The target was a DUF4286 domain-containing protein from Muribaculaceae: MLSAAIFNTTFYVERQHADRFLSWLRLTYIPEALASGMITDAMLMRLSEPPDPSAEAYALHLRAENASAANDWINTIGHSLIGLLAEEIGRERLLHFTTPMEQIEI

The starting antibody Fv, numbered sequentially along each chain: VH: QVQLVQSGAEVKKPGASVKVSCKAFGYTFTDFAIHWVRQAPGQGLEWVGWIKPENGETKYAQKFQGRVTMTRDTSISTAYMELSRLRSDDTAVYYCARNKFKFSGAPLAVWGQGTMVTVSS VL: DIQMTQSPSSVSASVGDRVTIACRASQDVINLLNWYQQRPGKAPQLLIYAASELDSGVPSRFSGSGSGTDFTLTINSLQPEDFATYYCQQSKSTPSTFGGGTKLEIK

Computed backbone of the complex, before any changes:
């Protein structure tokens, strides 16, 4: 049985920039991740409980077959793409972190 | 440059109150929360609470609830922490610190120099 | 409240050594774990946030790892200026809580 690797990136973004962030995710980050050849699937969720009333919180699950290659892409190219958005909207207005996960059977 | 400058050392008797100031420089004061963290001599760091300068909203550690009041004056970019009914175990250096991010619960990127408060009879 | 436990409480090492400091949270803090350096007589300074992100201007010999409850700060090639006390802090839940500190002494 193949165990799929999943990388959950949590984003906290200032509420007034949430629409720009989501547009960027859909039009830039997710397409670049899928085009990399390292990421096979993506699922985006809004967290019901943000850490602060002034923020929105999102979880992006990126599925991969080669965990090491995907981790490398996320920590190099992915990190750089997020940095460009952070420069645009303000570095203090976007926090992100990625947690590696493994899909396990119910 | 972003900087927080605190008021000078205080010596108080048990039962008194103390008010420490924290003046912000080099950024828009209302954009970031100010946290207060204390450190008793030879001890670790203890979070006291935060204030959002934009609207004055506060949150305090339960241990200090009812004894601490955090305020600010946006016209002079200054935050205040007042601690009442002082006890000898309130002797500590009190730091103000600014969030790295514009939302609360974030790491503390900018710290004041600290204010020593000594409580002795 | 989330309790943060650091180990060891102190460590002696030589310039050039690799030093590892551990931090354990009593509850899951995901990646919301920060590291601070405090030199004697000075305010703490942020080193690492979100478990592994170096703050601006922090030398690359510092690194952080972990998620959930178990976290590590590593200093590669220890320098004389690294003599300090190191604190971890969780920022997931209020009240934000700090570890008890690890004092690093240079031989």
């Amino acid at each position: 049985m193949l165990s799929a690797a999943i990388f959950n990136t949590t984003f906290y973004v200032e509420r007034q920039h949430a629409d720009r962030f989501l547009s960027w995710l859909r039009l830039t980050y997710i397409p670049e991740a899928l085009a990399s050849g390292m990421i096979t699937d993506a699922m985006l969720m809004r967290l019901s409980e943000p850490p602060d009333p002034s923020a929105e919180a999102y979880a992006l699950h990126l599925r991969a077959e080669n965990a090491s290659a995907a981790n490398d892409w996320i920590n190099t190219i992915g990190h750089s793409l997020i940095g460009l958005l952070a420069e645009e909207i303000g570095r203090e207005r976007l926090l992100h972190f990625t947690t590696p996960m493994e899909q396990i059977e119910i | 440059q972003v900087q927080l400058v605190q008021s000078g050392a205080e010596v108080k008797k048990p039962g008194a109150s103390v008010k420490v100031s924290c003046k912000a420089f080099g950024y828009t004061f209302t954009d970031f929360a100010i946290h207060w963290v204390r450190q008793a001599p030879g001890q670790g760091l203890e979070w006291v609470g935060w204030i959002k300068p934009e609207n004055g909203e506060t949150k305090y550690a339960q241990k200090f609830q009812g004894r601490v009041t955090m305020t600010r004056d946006t016209s002079i970019s200054t935050a205040y922490m007042e601690l009442s009914r002082l006890r000898s175990d309130d002797t500590a250096v009190y730091y103000c610190a600014r969030n790295k991010f514009k939302f609360s619960g974030a790491p503390l990127a900018v710290w004041g120099q600290g204010t020593m408060v000594t409580v002795s009879s | 409240d989330i309790q943060m436990t650091q180990s060891p409480s102190s460590v002696s090492a030589s310039v050039g050594d690799r030093v590892t400091i551990a931090c354990r949270a009593s509850q899951d803090v995901i990646n919301l774990l920060n590291w601070y350096q405090q030199r004697p007589g000075k305010a703490p300074q942020l080193l690492i946030y979100a478990a592994s992100e170096l703050d601006s201007g922090v030398p690359s010999r510092f690194s952080g790892s972990g998620s959930g409850t178990d976290f590590t700060l590593t200093i590669n090639s220890l320098q004389p200026e690294d003599f300090a006390t190191y604190y971890c802090q969780q920022s997931k839940s209020t009240p934000s809580t700090f570890g008890g500190g690890t004092k690093l002494e240079i031989k």

Every structure and binding outcome here was predicted, and nothing was measured.

## Step 1: Three loops

Arginine went in place of heavy-chain Lys52, aspartate in place of heavy-chain Lys102, and tryptophan in place of light-chain Asn31. The old residues met target Asp52, Glu92 and Arg93, and Phe97 and Thr99, respectively. The combination was computed to be strongly unfavorable. No reliable pose emerged, and no single swap could be blamed.

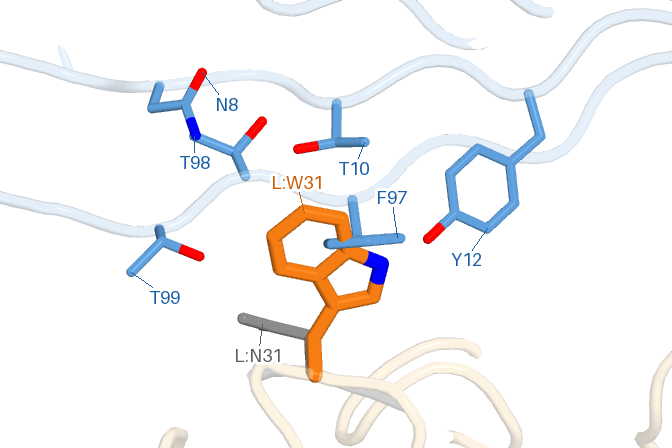
Tryptophan (orange) in place of light-chain Asn31 (gray), overlaid on the earlier pose near target Phe97 and Thr99 (blue). Only one of the repeated predictions is pictured each time, with dashes for its possible hydrogen bonds; the discussion ignores those that don't recur across predictions.

## Step 2: A branched side chain

Isoleucine went in place of heavy-chain Phe103, which nestled among target Tyr12, Asp52, Ala55, Arg93 and Leu95. This lone swap was computed to be highly unfavorable. The model could not confidently place the antibody, suggesting that this pocket needed a broad aromatic ring.

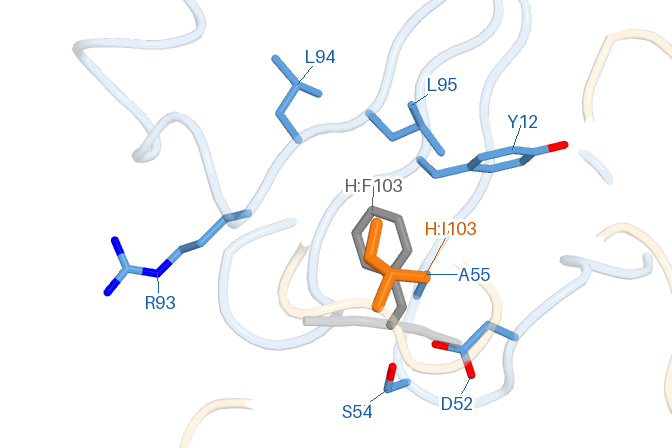
Isoleucine in place of heavy-chain Phe103, with target Tyr12, Arg93 and Leu95.

## Step 3: Around target Leu95

Leucine went in place of the pocket's heavy-chain Phe103, lysine in place of light-chain Leu32, and phenylalanine in place of light-chain Tyr49. Leu32 had touched target Tyr12 and Phe97, and Tyr49 target Leu95. The set was computed to be very unfavorable, with no trustworthy pose. Losing the pocket's ring or burying a charge could have contributed.

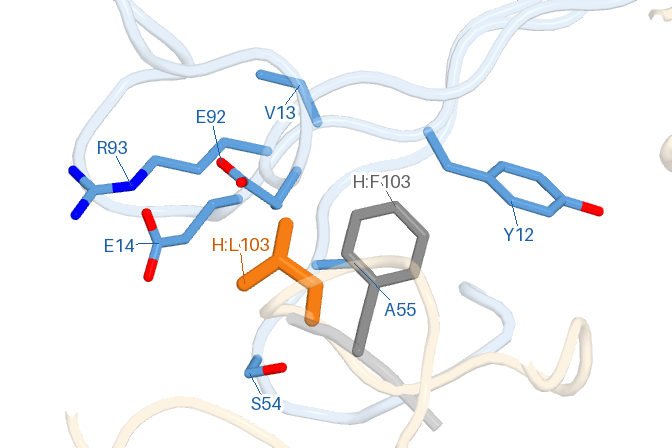
Leucine in place of heavy-chain Phe103, overlaid on the earlier pose near target Tyr12 and Ala55.

## Step 4: The same trio

The same contacts were varied with tryptophan in place of heavy-chain Phe103, tyrosine in place of light-chain Leu32, and asparagine in place of light-chain Tyr49. These were computed to be strongly unfavorable. Without a dependable pose, the cause stayed unclear.

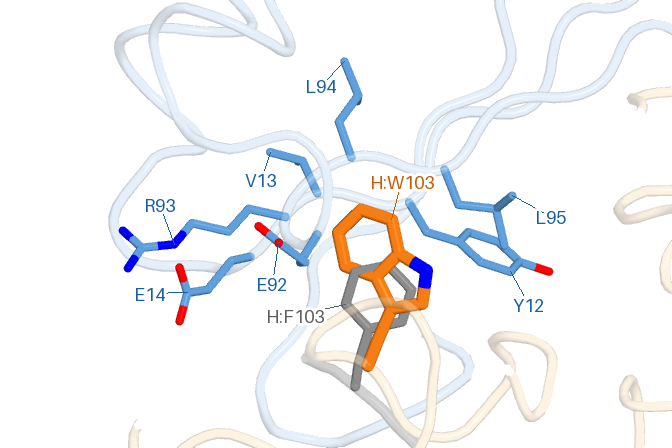
Tryptophan in place of heavy-chain Phe103, overlaid on the earlier pose near target Tyr12 and Leu95.

## Step 5: Along CDR-H3

The heavy chain took tyrosine in place of Phe101, tryptophan in place of Phe103, and glycine in place of Ser104. Flanking the pocket residue, Phe101 had rested on target Glu92, Leu94 and Leu95, while Ser104 hydrogen-bonded to target Asp52. The result was computed to be highly unfavorable, and its pose was uncertain. Losing the serine hydroxyl was one possible cost.

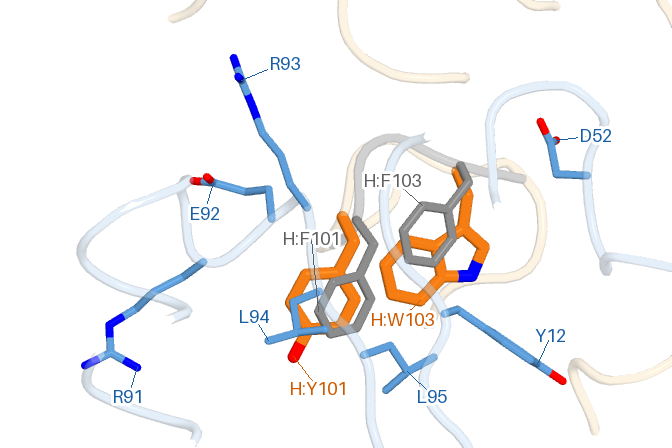
Tryptophan and tyrosine in place of heavy-chain Phe103 and Phe101, overlaid on the earlier pose near target Glu92 and Leu95.

## Step 6: Two basic residues and a leucine

Arginine went in place of heavy-chain Lys102, leucine in place of heavy-chain Phe103, and lysine in place of light-chain Asn31. The first two originals shared target Arg93, while Asn31 reached target Phe97 and Thr99. Together the swaps were computed to be unfavorable.

Arg102 gained a salt bridge to target Glu14, and Lys31 hydrogen-bonded to the backbone of target Thr98. Leu103, however, kept only target Ala55, a loss that probably outweighed those gains.

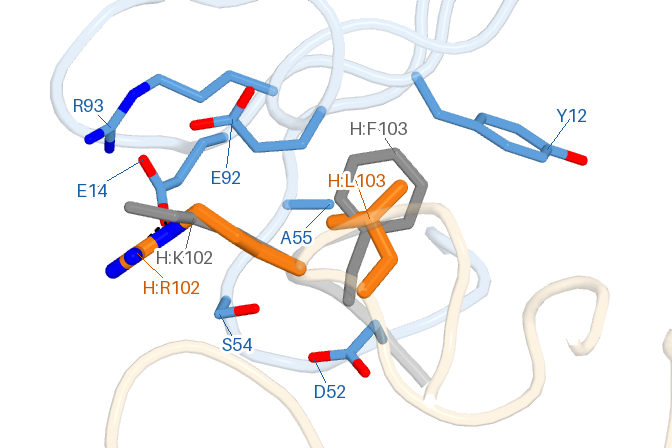
Leucine and arginine in place of heavy-chain Phe103 and Lys102, with target Glu14 and Ala55.

## Step 7: Arginine alone

Arginine went in place of heavy-chain Lys102, which lay against target Glu92 and Arg93 and shared a backbone hydrogen bond with the former. Computed to be favorable, this variant became the incumbent, the design to beat. Arginine kept those contacts and added the salt bridge to target Glu14, its longer reach apparently paying off despite the nearby positive charge of target Arg93.

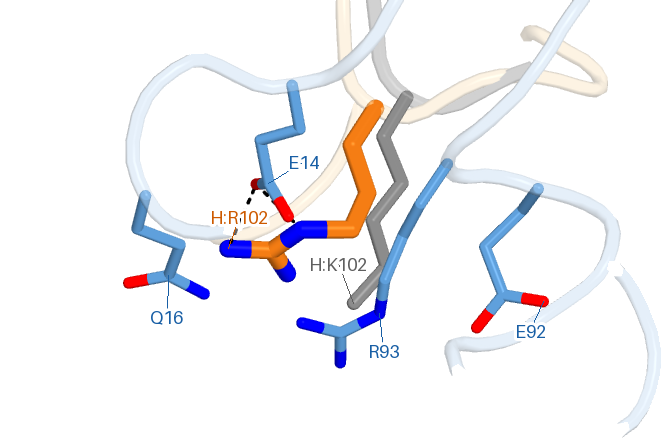
Arginine in place of heavy-chain Lys102, with target Glu14, Glu92 and Arg93.

## Step 8: Three arginines

Arginines went in place of heavy-chain Lys52, Lys100 and Ser104. Lys100 had grazed target Glu92, and the others engaged target Asp52. The trio was computed to be strongly unfavorable. Both Arg52 and Arg104 formed salt bridges with that aspartate, so the contacts did not explain the drop, though crowded positive charge might.

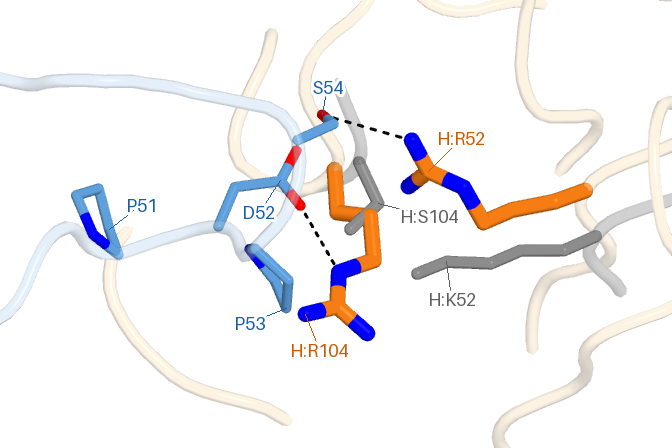
Arginines in place of heavy-chain Ser104 and Lys52, with target Asp52 and Pro53.

## Step 9: A shorter acid

Aspartate in place of light-chain Glu53, a hydrogen-bond partner of target His79, was computed to be unfavorable. Asp53 only brushed target His96, presumably being too short to keep the bond.

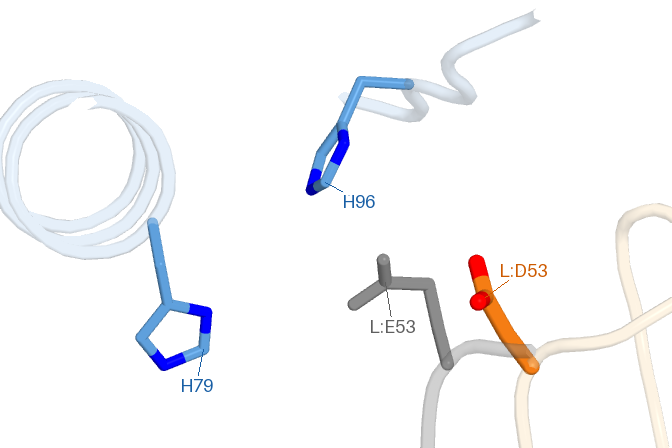
Aspartate in place of light-chain Glu53, with target His79 and His96.

## Step 10: A larger ring

Tryptophan alone went in place of heavy-chain Phe103, in the pocket by target Tyr12 and Leu95. It was computed to be roughly neutral, and the incumbent stayed. Added packing against target Pro51 and Leu94 may have been offset by the loss of heavy-chain Ser104's backbone hydrogen bond to target Asp52. This tolerance cast suspicion on the accompanying swaps in steps 4 and 5.

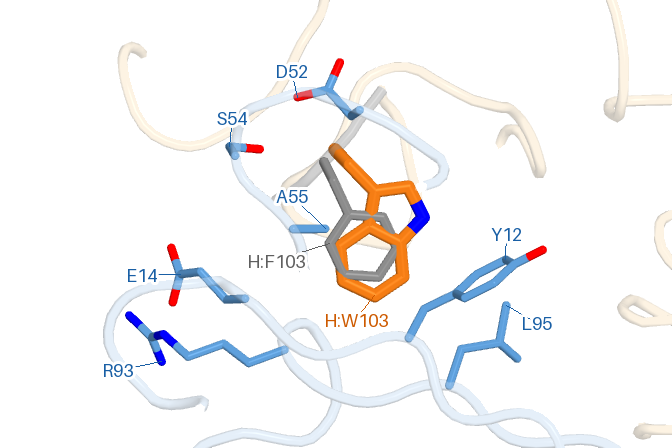
Tryptophan in place of heavy-chain Phe103, with target Tyr12, Asp52 and Leu95.

## Step 11: A hydroxyl and two flexible side chains

The heavy chain received tyrosine in place of Phe32, methionine in place of Phe103, and glutamine in place of Ser104. The originals had met target Glu92, the pocket and target Asp52, respectively. This was computed to be very unfavorable and gave no convincing pose, again consistent with the pocket needing a ring.

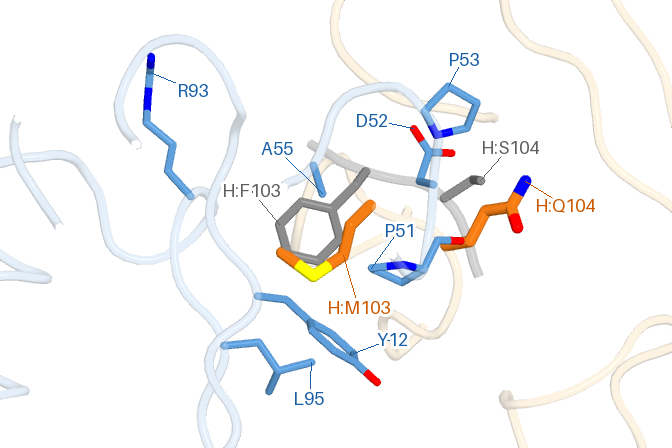
Methionine and glutamine in place of heavy-chain Phe103 and Ser104, overlaid on the earlier pose near target Tyr12 and Asp52.

## Step 12: At the edges

Leucine went in place of heavy-chain Lys100, isoleucine in place of light-chain Val29, and lysine in place of light-chain Asn31. In the incumbent, Lys100 skimmed target Glu92, Val29 had no lasting contact, and Asn31 leaned on target Phe97. The swaps were computed to be favorable, and all were carried forward.

Only Lys31 gained contacts, packing against target Thr98 and hydrogen-bonding to its backbone. That may have helped, as might removing Lys100's charge, but neither effect was isolated.

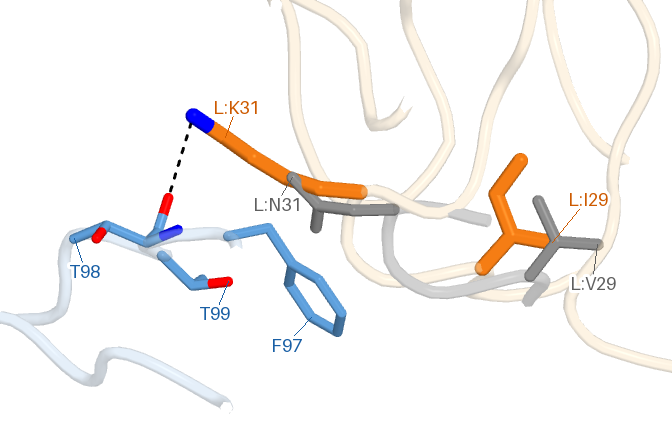
Lysine and isoleucine in place of light-chain Asn31 and Val29, with target Phe97 and Thr98.

## Step 13: Two rings and an acid

Tyrosine went in place of heavy-chain Ala33, phenylalanine in place of heavy-chain Gly105, and aspartate in place of light-chain Glu53. Only Glu53 had held a steady contact, with target His79. This variant was computed to be favorable and became the incumbent.

Phe105 settled against target Tyr12, Pro51, Asp52, Ala55 and Leu95, while Tyr33 and Asp53 made only glancing contacts. Heavy-chain Phe101 gained target Arg91, and Phe103 traded target Asp52 for Val13 and Glu14. Heavy-chain Lys52 lost its salt bridge, and light-chain Lys31 its packing against target Thr98. Filling the space beside glycine plausibly helped, although the credit belonged to the set.

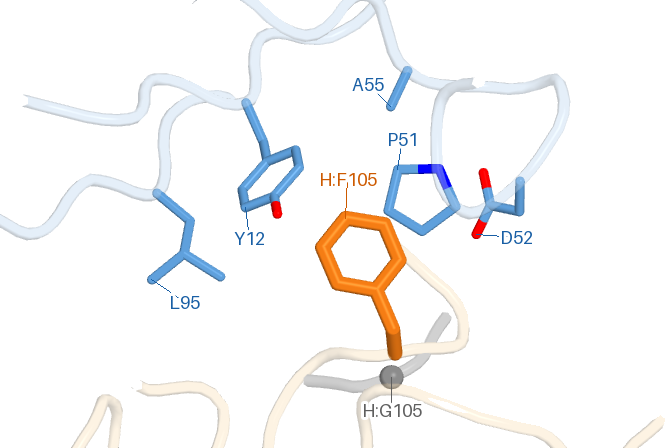
Phenylalanine in place of heavy-chain Gly105, with target Tyr12, Pro51 and Leu95.

## Step 14: Acids in CDR-H3

Tyrosine went in place of heavy-chain Phe101, and aspartates in place of heavy-chain Arg102 and Phe103. This stretch had covered target Tyr12 to Glu14 and Arg91 to Leu95. The change was computed to be strongly unfavorable, leaving no reliable pose. Likely causes included the lost ring and repulsion from target Glu14 and Glu92.

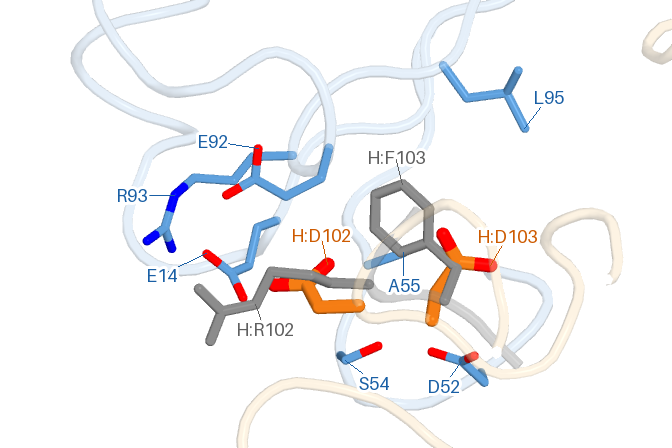
Aspartates in place of heavy-chain Phe103 and Arg102, overlaid on the earlier pose near target Glu14 and Glu92.

## Step 15: One carbon fewer

Valine in place of light-chain Ile29, which had no persistent target contact, was computed to be about neutral, so isoleucine stayed. Valine made none either, suggesting that this position mattered little in step 12.

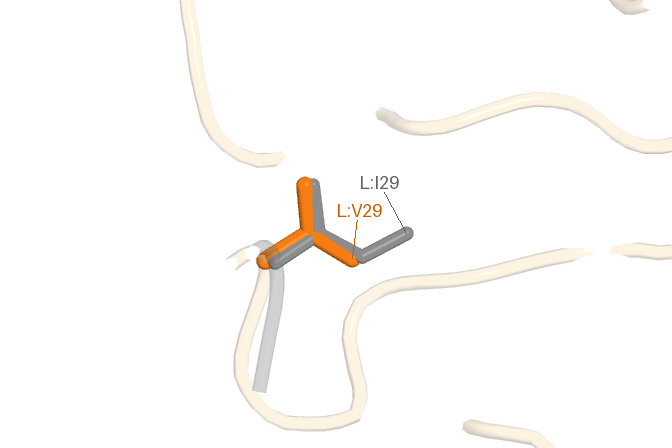
Valine in place of light-chain Ile29, with no target residue near enough to draw.

## What the predictions favor

The step 13 design was the best overall, computed to be far more favorable than the start, with a confidently predicted interface. It carried heavy-chain Tyr33, Leu100, Arg102 and Phe105, plus light-chain Ile29, Lys31 and Asp53.

Its sequence: VH: QVQLVQSGAEVKKPGASVKVSCKAFGYTFTDFYIHWVRQAPGQGLEWVGWIKPENGETKYAQKFQGRVTMTRDTSISTAYMELSRLRSDDTAVYYCARNLFRFSFAPLAVWGQGTMVTVSS VL: DIQMTQSPSSVSASVGDRVTIACRASQDIIKLLNWYQQRPGKAPQLLIYAASDLDSGVPSRFSGSGSGTDFTLTINSLQPEDFATYYCQQSKSTPSTFGGGTKLEIK

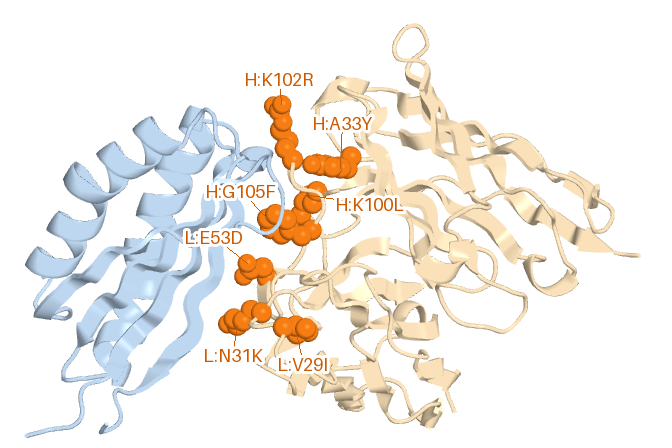
The final complex, with the target pale blue, the binder pale orange and side chains differing from the start as orange spheres.

The predictions favor an aromatic CDR-H3, with heavy-chain Phe101, Phe103 and Phe105 gathered around target Leu95 and the latter two also covering target Tyr12. Between the rings, they favor a long, positive Arg102 for target Glu14 and a small, polar Ser104 for target Asp52. Heavy-chain Phe32 adds packing against target Glu92. Light-chain Ile30, Lys31, Leu32 and Ala50 supply aliphatic surface for target Phe97, with Lys31 also bonding to the target backbone, while light-chain Tyr49 rests on target Leu95.

They argue against nonaromatic residues at heavy-chain position 103, and against shortening light-chain Glu53 on its own. Less certainly, because the swaps came in groups, they disfavor acids at heavy-chain positions 102 and 103 and arginines crowded around target Asp52.